Editing a nanobody against a PepSY domain-containing protein

The nanobody covers a patch of β-strands on a PepSY domain-containing protein from Rhodospirillales, together with neighbouring loops and helical residues. This surface mixes aromatic and aliphatic side chains with threonines and charged groups.

Target sequence: MALSSERIEEVVAIASRGFAAGQPVKAVVQAVKEASPGLTVTGTFASIMAEDPYREEARFDLFLVDGSGHCWTITEKPESATGVVIAEHDEE

Starting binder: QLQLVESGGGLVQAGGSLRLSCTASGSADYMGWFRQGPGKEREFVAVINMDDGFSYYVDSVKGRFTISRDNAKNTLYLQMNSLKSEDTAVYYCAAATYETREWAYWGKGTRVTVSS

Modelled complex:
Amino acid sequence: MALSSERIEEVVAIASRGFAAGQPVKAVVQAVKEASPGLTVTGTFASIMAEDPYREEARFDLFLVDGSGHCWTITEKPESATGVVIAEHDEE
Amino acid sequence: QLQLVESGGGLVQAGGSLRLSCTASGSADYMGWFRQGPGKEREFVAVINMDDGFSYYVDSVKGRFTISRDNAKNTLYLQMNSLKSEDTAVYYCAAATYETREWAYWGKGTRVTVSS
């Protein structure tokens, strides 16, 4: 269930390639889902997130989420993570 | 323009419950609740992704508040249980779309007063 650093780097690489190709966040989320069976993946915009990201990239922020309880929790701990949020940055 | 109308606020005793509603004039991709207590800045309470139901909460309300939606009615809910005096605030509904990419639409607010 935990996300390894290798899995996190893979997610980041897929998302980075998608945004570099001009794909919208919905398409990037689909690409990550397809590469990461069993991982919960959702998309949003960095401007609407109220918490600091786990990883900040050029075109997006990555958040880790723990969905093991009754509600989703943003976590800083990959070992607790069951999913990710890909939050697209605003174009400047 | 997306219009948001909140309802359900009122006066309630500590330990009590209230359910807030917010009806939108059209669909949104994210909806959420914010609140502003007396003499305080507006603060985030909860958000839900209207497509997949992903949601998260500020720590102070986790386990007590539940955000939910009804897409057929373009309606957002906030079930507030185990209310405390510090939950006293005007509660605002907000919405974002993939086109606005930020919290661009706001309701006028509904007042919640929690008495001891």

Numbering runs sequentially along each chain, without an antibody scheme. All structures and outcomes here are computed, and none has been confirmed by experiment.

At the start, binder Phe54 and Tyr56 rest on largely hydrophobic surfaces, while Asn49 and Asp52 hydrogen-bond to target Thr42. Binder Tyr30 and Trp103 meet target Ile48, and binder Arg101 pairs with target Glu88 and Asp90. Each variant is built on the best design so far, called the reference.

1. The Phe54→Thr variant is predicted to perform worse than the reference. The phenyl ring lies against target Thr42, Val65, Trp72 and Val85. Threonine, smaller and more polar, reaches neither valine, and new hydrogen bonds elsewhere apparently do not compensate.

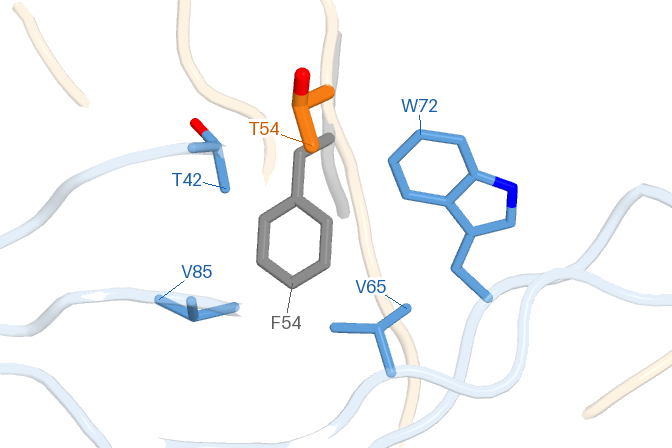
Phe54→Thr, with the old side chain gray, the new one orange, and target Thr42, Val65, Trp72 and Val85 blue. Each close-up shows one of several predicted models, with close polar atoms joined by dashes; the text counts only contacts that most of the models share.

2. With Ser55→Ala on the binder, predicted binding is about level with the reference, so serine stays. Either side chain only grazes target Trp72, which suggests that the hydroxyl contributes little.

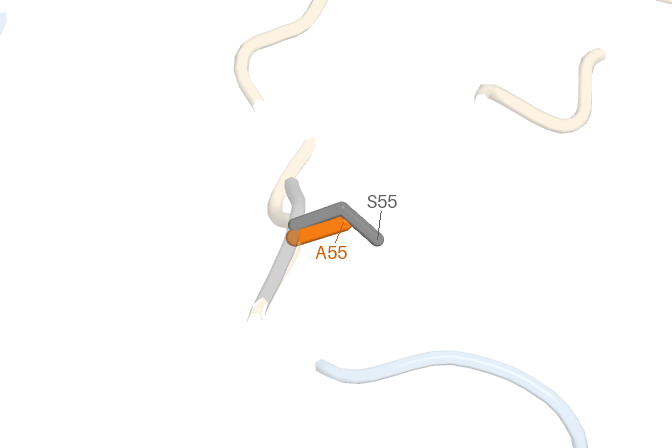
Ser55→Ala, with no target residue near enough to draw.

3. Asp29→Ile + Phe54→Tyr + Tyr98→Trp makes the binder less sticky in the prediction. Tyr54 misses both target valines, perhaps because its hydroxyl suits them poorly. Trp98 keeps target Phe45 but loses Val25 and Lys26, while Ile29 merely brushes that same Phe45. The cost cannot be assigned to one edit.

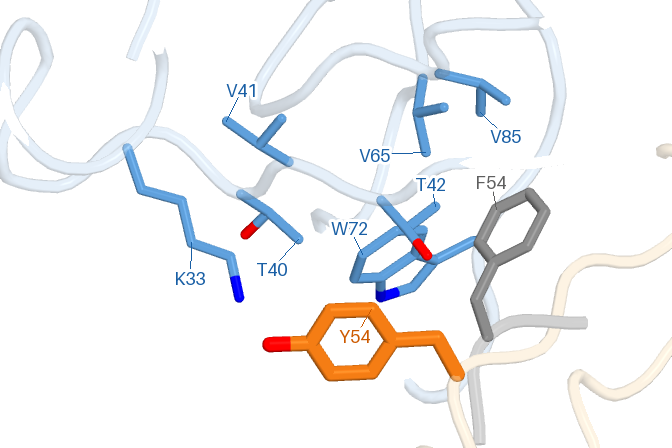
Phe54→Tyr among target residues including Thr42, Val65, Trp72 and Val85.

4. The Phe54→Leu variant is expected to bind less well than the reference. Leucine touches target Thr40 and Thr42 but gives up Val65, Trp72 and Val85. Hydrophobicity alone seems insufficient here without the reach and flat face of the ring.

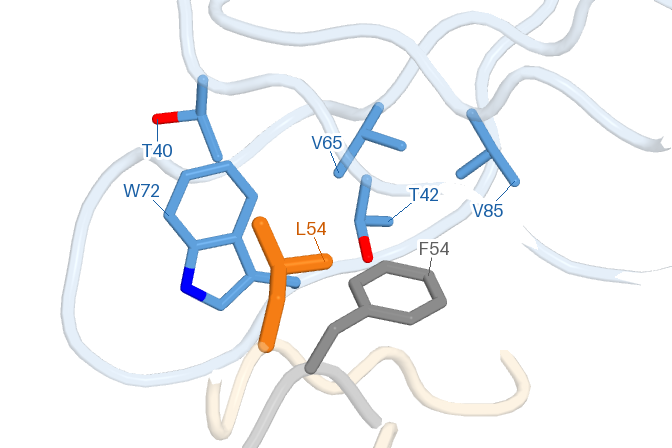
Phe54→Leu with target Thr40, Thr42, Val65, Trp72 and Val85.

5. Asp52→Tyr + Tyr56→Asp sends predicted binding far down. No reliable pose emerges, so only the old contacts guide us. The edits remove the carboxylate bonded to target Thr42 and a tyrosine that covers target Met49 and Ile74 and bonds to the Ala50 backbone. A charge on that greasy surface is plausibly costly.

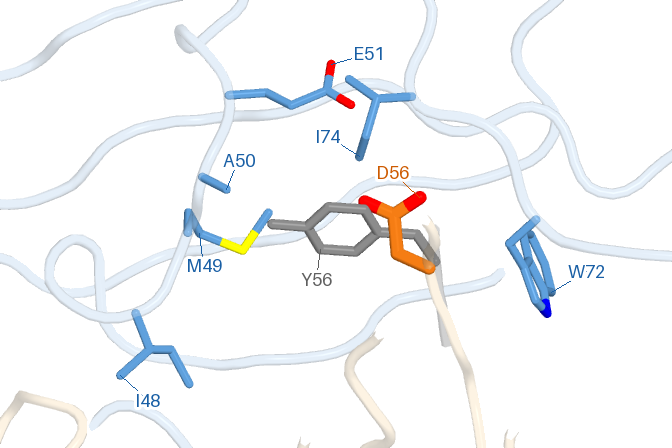
Tyr56→Asp laid onto the earlier pose, near target Met49, Ala50 and Ile74.

6. Tyr98→Leu + Glu102→Arg makes the modelled binder stickier, and both edits enter the reference. Leu98 keeps only Phe45 of the tyrosine's target partners. Where Glu102 hardly engages, Arg102 forms a salt bridge with target Asp90, taking it over from binder Arg101. Reversing the charge probably suits this acidic edge, though neither edit is tested alone.

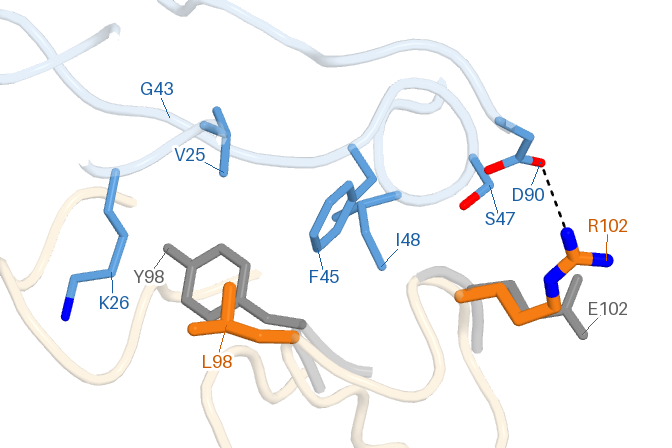
Tyr98→Leu + Glu102→Arg with target Val25, Lys26, Phe45 and Asp90.

7. The Thr100→Ser variant is predicted to outperform the reference and replaces it. Neither residue holds a steady contact with the target, so the contacts do not explain the gain.

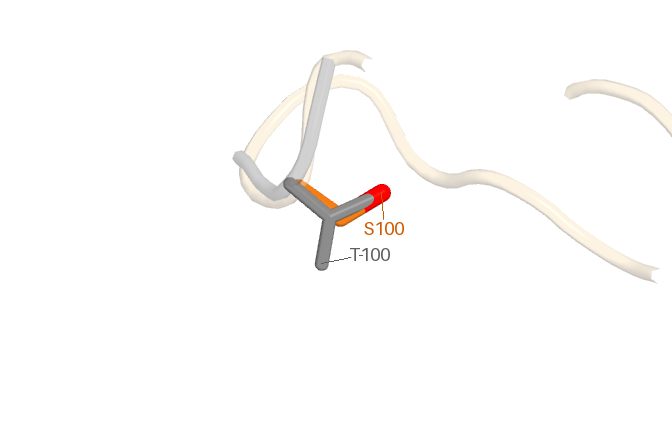
Thr100→Ser, with no target residue within drawing range.

8. With Arg101→Tyr, computed binding falls steeply. Arginine lies on target Phe45, pairs with Glu88 and hydrogen-bonds to Ser47 and the His89 backbone. Tyrosine instead sits against target Glu88, Asp90 and Glu91 with no positive charge to offer them, a likely reason for the loss.

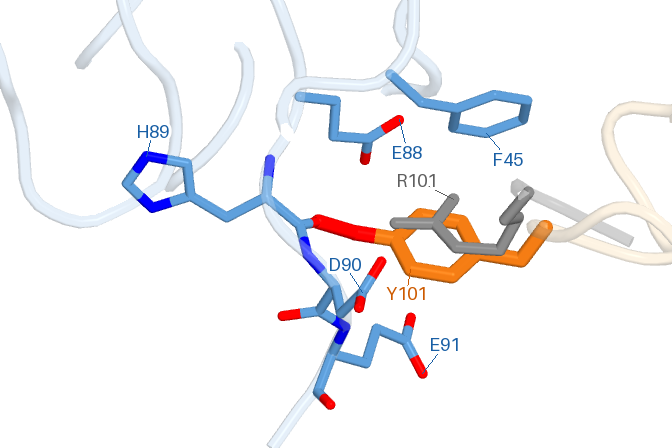
Arg101→Tyr with target Phe45, Glu88, His89, Asp90 and Glu91.

9. Ser55→Tyr + Trp103→Ile leaves the binder with a much weaker predicted grip. Tyr55 gains contact with target Cys71 and a hydrogen bond to the His70 backbone, and Ile103 still touches target Ile48, as tryptophan does. These contacts give no clear reason for so large a drop.

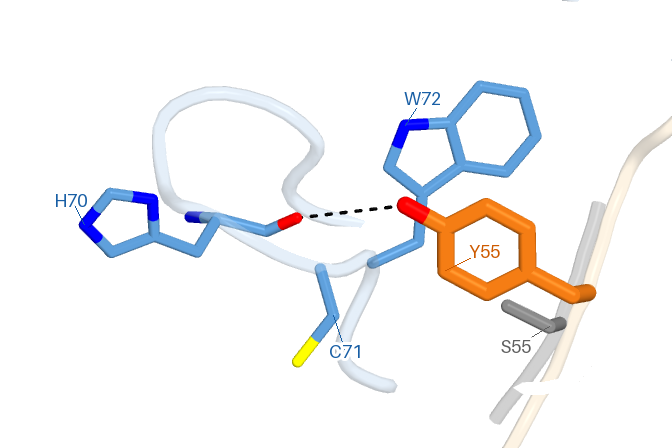
Ser55→Tyr beside target His70, Cys71 and Trp72.

10. The Tyr30→Asp + Asn49→Asp + Trp103→Phe variant performs better in the prediction and becomes the reference. The pose shifts. Position 30 gives up target Gly43, Thr44 and Phe45, and both new aspartates form salt bridges with target Lys26, Asp49 also keeping the hydrogen bond to Thr42. Phe103 moves onto target Phe45, while binder Phe44, Val47 and Tyr56 gather around target Ile48. Pairing with the lysine is an attractive explanation, but the edits act together.

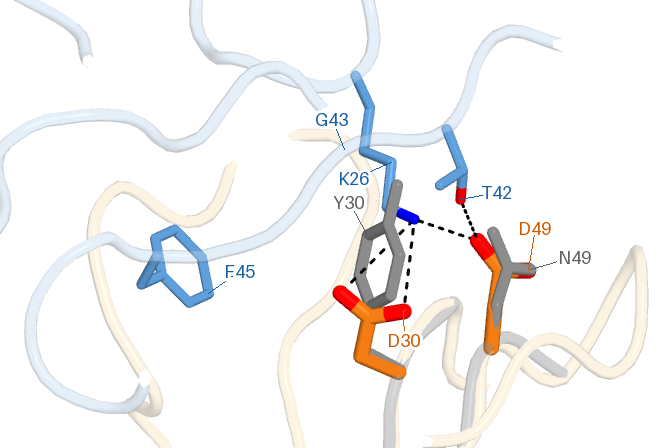
Tyr30→Asp + Asn49→Asp near target Lys26, Thr42, Gly43 and Phe45, with the old binder laid onto the new pose.

11. Asp30→Glu + Ser55→Thr + Ala96→Thr raises predicted binding, and all three edits are carried forward. The longer Glu30 trades its salt bridge for packing against target Lys26 and Thr44, plus a hydrogen bond to the latter. Position 55 remains without a steady contact, Thr96 makes less contact with target Phe45 than alanine does, and binder Phe34 joins the group around target Ile48. Glutamate's reach may help, although its effect is not isolated.

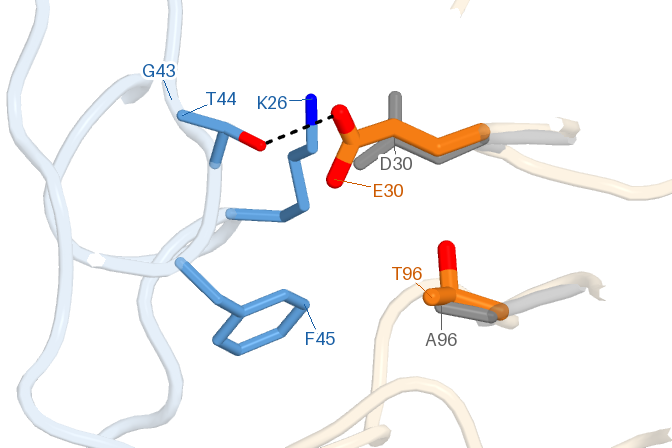
Asp30→Glu + Ala96→Thr with target Lys26, Gly43, Thr44 and Phe45.

12. Phe54→Val renders the modelled binder far less sticky. The short, branched side chain retains none of the ring's contacts with target Thr42, Trp72 and Val85. The pose shifts, and binder Asp49 and Asp52 lose their hydrogen bonds to target Thr42, suggesting that the ring also holds its polar neighbours in register.

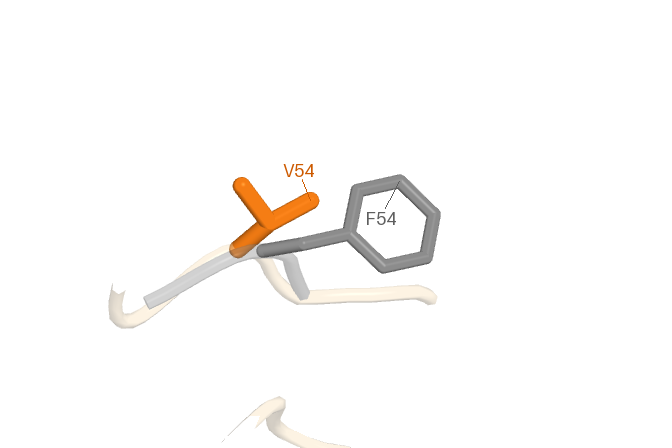
Phe54→Val, with the old binder laid onto the new pose and no target residue close enough to draw.

13. The Glu30→Ser + Val47→Glu + Tyr56→Arg variant is predicted to perform far worse than the reference. It cannot be placed on the target with confidence. In the reference, binder Val47 and Tyr56 both cover target Ile48, so charges at these positions probably disrupt a hydrophobic cluster. Serine may also be too short to replace Glu30 at target Thr44.

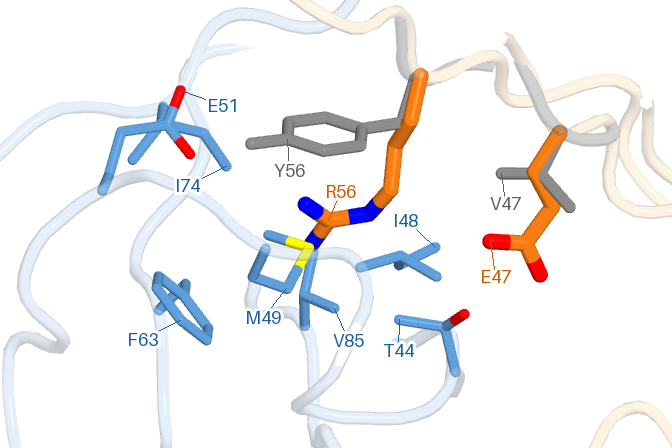
Val47→Glu + Tyr56→Arg laid onto the earlier pose, near target Ile48, Met49 and Glu51.

14. With Glu30→Tyr + Ser100→Thr + Phe103→Trp, expected binding drops sharply. All three restore starting residues, and the pose shifts to recover early contacts: Tyr30 bonds to the backbone of target Gly43, and Trp103 to that of target Ile48. Binder Phe34, Phe44 and Val47 all release Ile48, however, and that packing may be worth more than the recovered bonds.

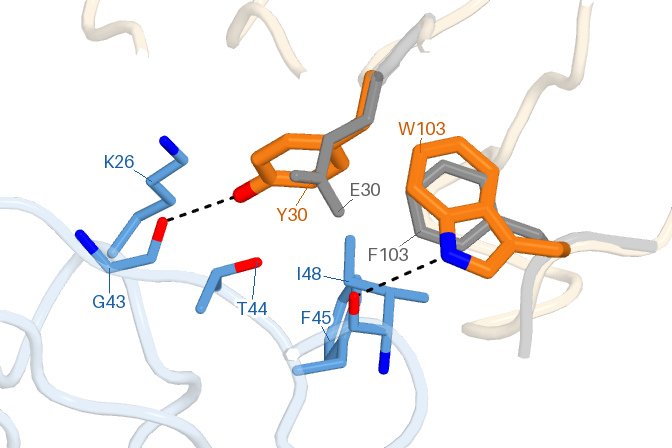
Glu30→Tyr + Phe103→Trp near target Gly43, Thr44, Phe45 and Ile48, with the old binder laid onto the new pose.

15. Glu99→Ala + Ser100→Thr greatly loosens the binder's predicted hold. The old residues only skim the target around Pro24, and the new ones touch even less. Elsewhere, binder Glu30 loses its packing with target Lys26, and binder Arg101 with target Pro24. An effect on loop shape is possible and would fit the preference for serine in variant 7, but the direct contacts explain little.

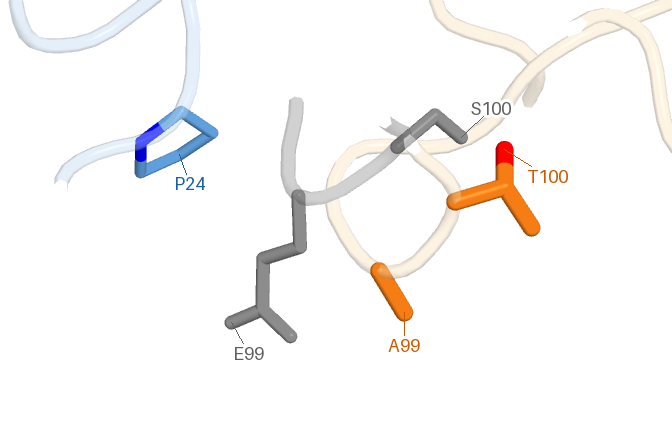
Glu99→Ala + Ser100→Thr beside target Pro24.

16. The Glu30→Tyr + Met50→Val + Glu99→Gly variant fares far worse in the prediction. Tyr30 spreads over target Val25, Lys26, Gly43 and Phe45, but lacks glutamate's charge and its bond to target Thr44. Positions 50 and 99 have little or no target contact before or after, so any effect from them is probably indirect, perhaps through glycine's flexibility.

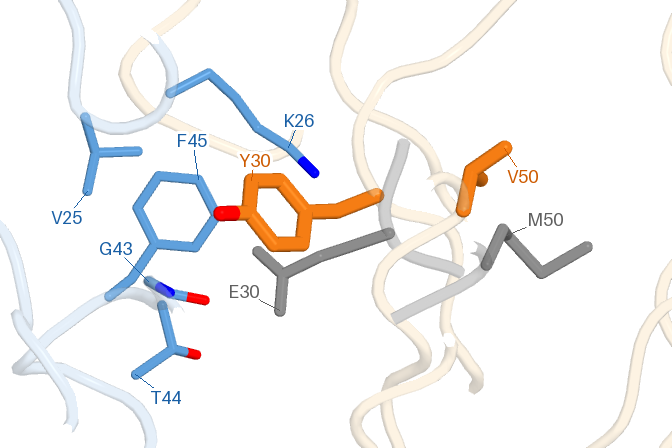
Glu30→Tyr + Met50→Val with target Val25, Lys26, Gly43, Thr44 and Phe45.

17. Asp29→Gln + Asp52→Leu + Arg101→Leu takes computed binding far below the reference. There is no trustworthy pose to inspect. In the reference, Asp29 pairs with target Lys26, Asp52 bonds to target Thr42, and Arg101 pairs with target Glu88. Neutralizing all three presumably removes several polar anchors at once.

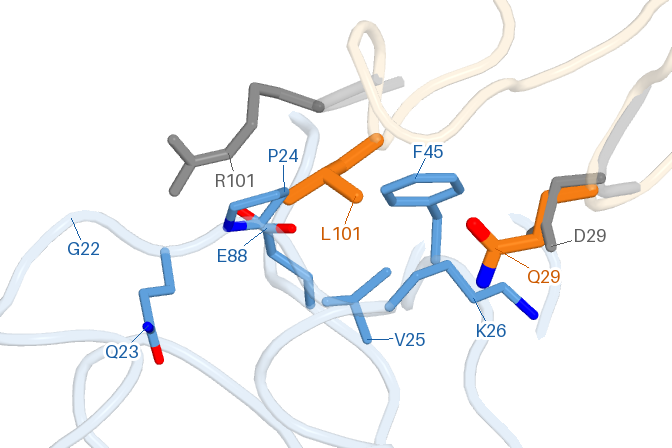
Asp29→Gln + Arg101→Leu laid onto the earlier pose, near target Gly22, Gln23, Pro24, Lys26 and Glu88.

The best design is variant 11, which has a confidently modelled interface and is predicted to bind far better than the start. It carries Tyr30→Glu + Asn49→Asp + Ser55→Thr + Ala96→Thr + Tyr98→Leu + Thr100→Ser + Glu102→Arg + Trp103→Phe.

Final binder: QLQLVESGGGLVQAGGSLRLSCTASGSADEMGWFRQGPGKEREFVAVIDMDDGFTYYVDSVKGRFTISRDNAKNTLYLQMNSLKSEDTAVYYCAATTLESRRFAYWGKGTRVTVSS

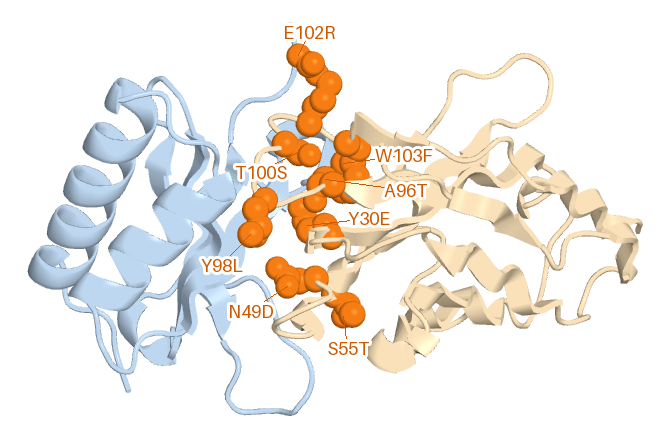
The final complex, with the target pale blue, the binder pale orange, and side chains that differ from the start as orange spheres.

For this target, the predictions favor hydrophobic packing supported by matched charges. Binder position 54 wants phenylalanine against target Thr42, Trp72 and Val85. Binder Phe34, Phe44, Val47 and Tyr56 supply nonpolar surface around target Ile48, and Phe103 covers target Phe45. Acidic side chains at binder positions 29, 30, 49 and 52 suit target Lys26, Thr42 and Thr44. Arginine is favored at 101, where it reaches target Glu88 and the backbone of Gly22 and Gln23, with serine beside it at 100.

The clearest things to avoid are smaller, nonaromatic residues at binder position 54, threonine at 100 and tyrosine at 101. The predictions also disfavor charges at 47 and 56, replacing Asp52 and returning to tyrosine at 30, though that evidence comes only from combined edits.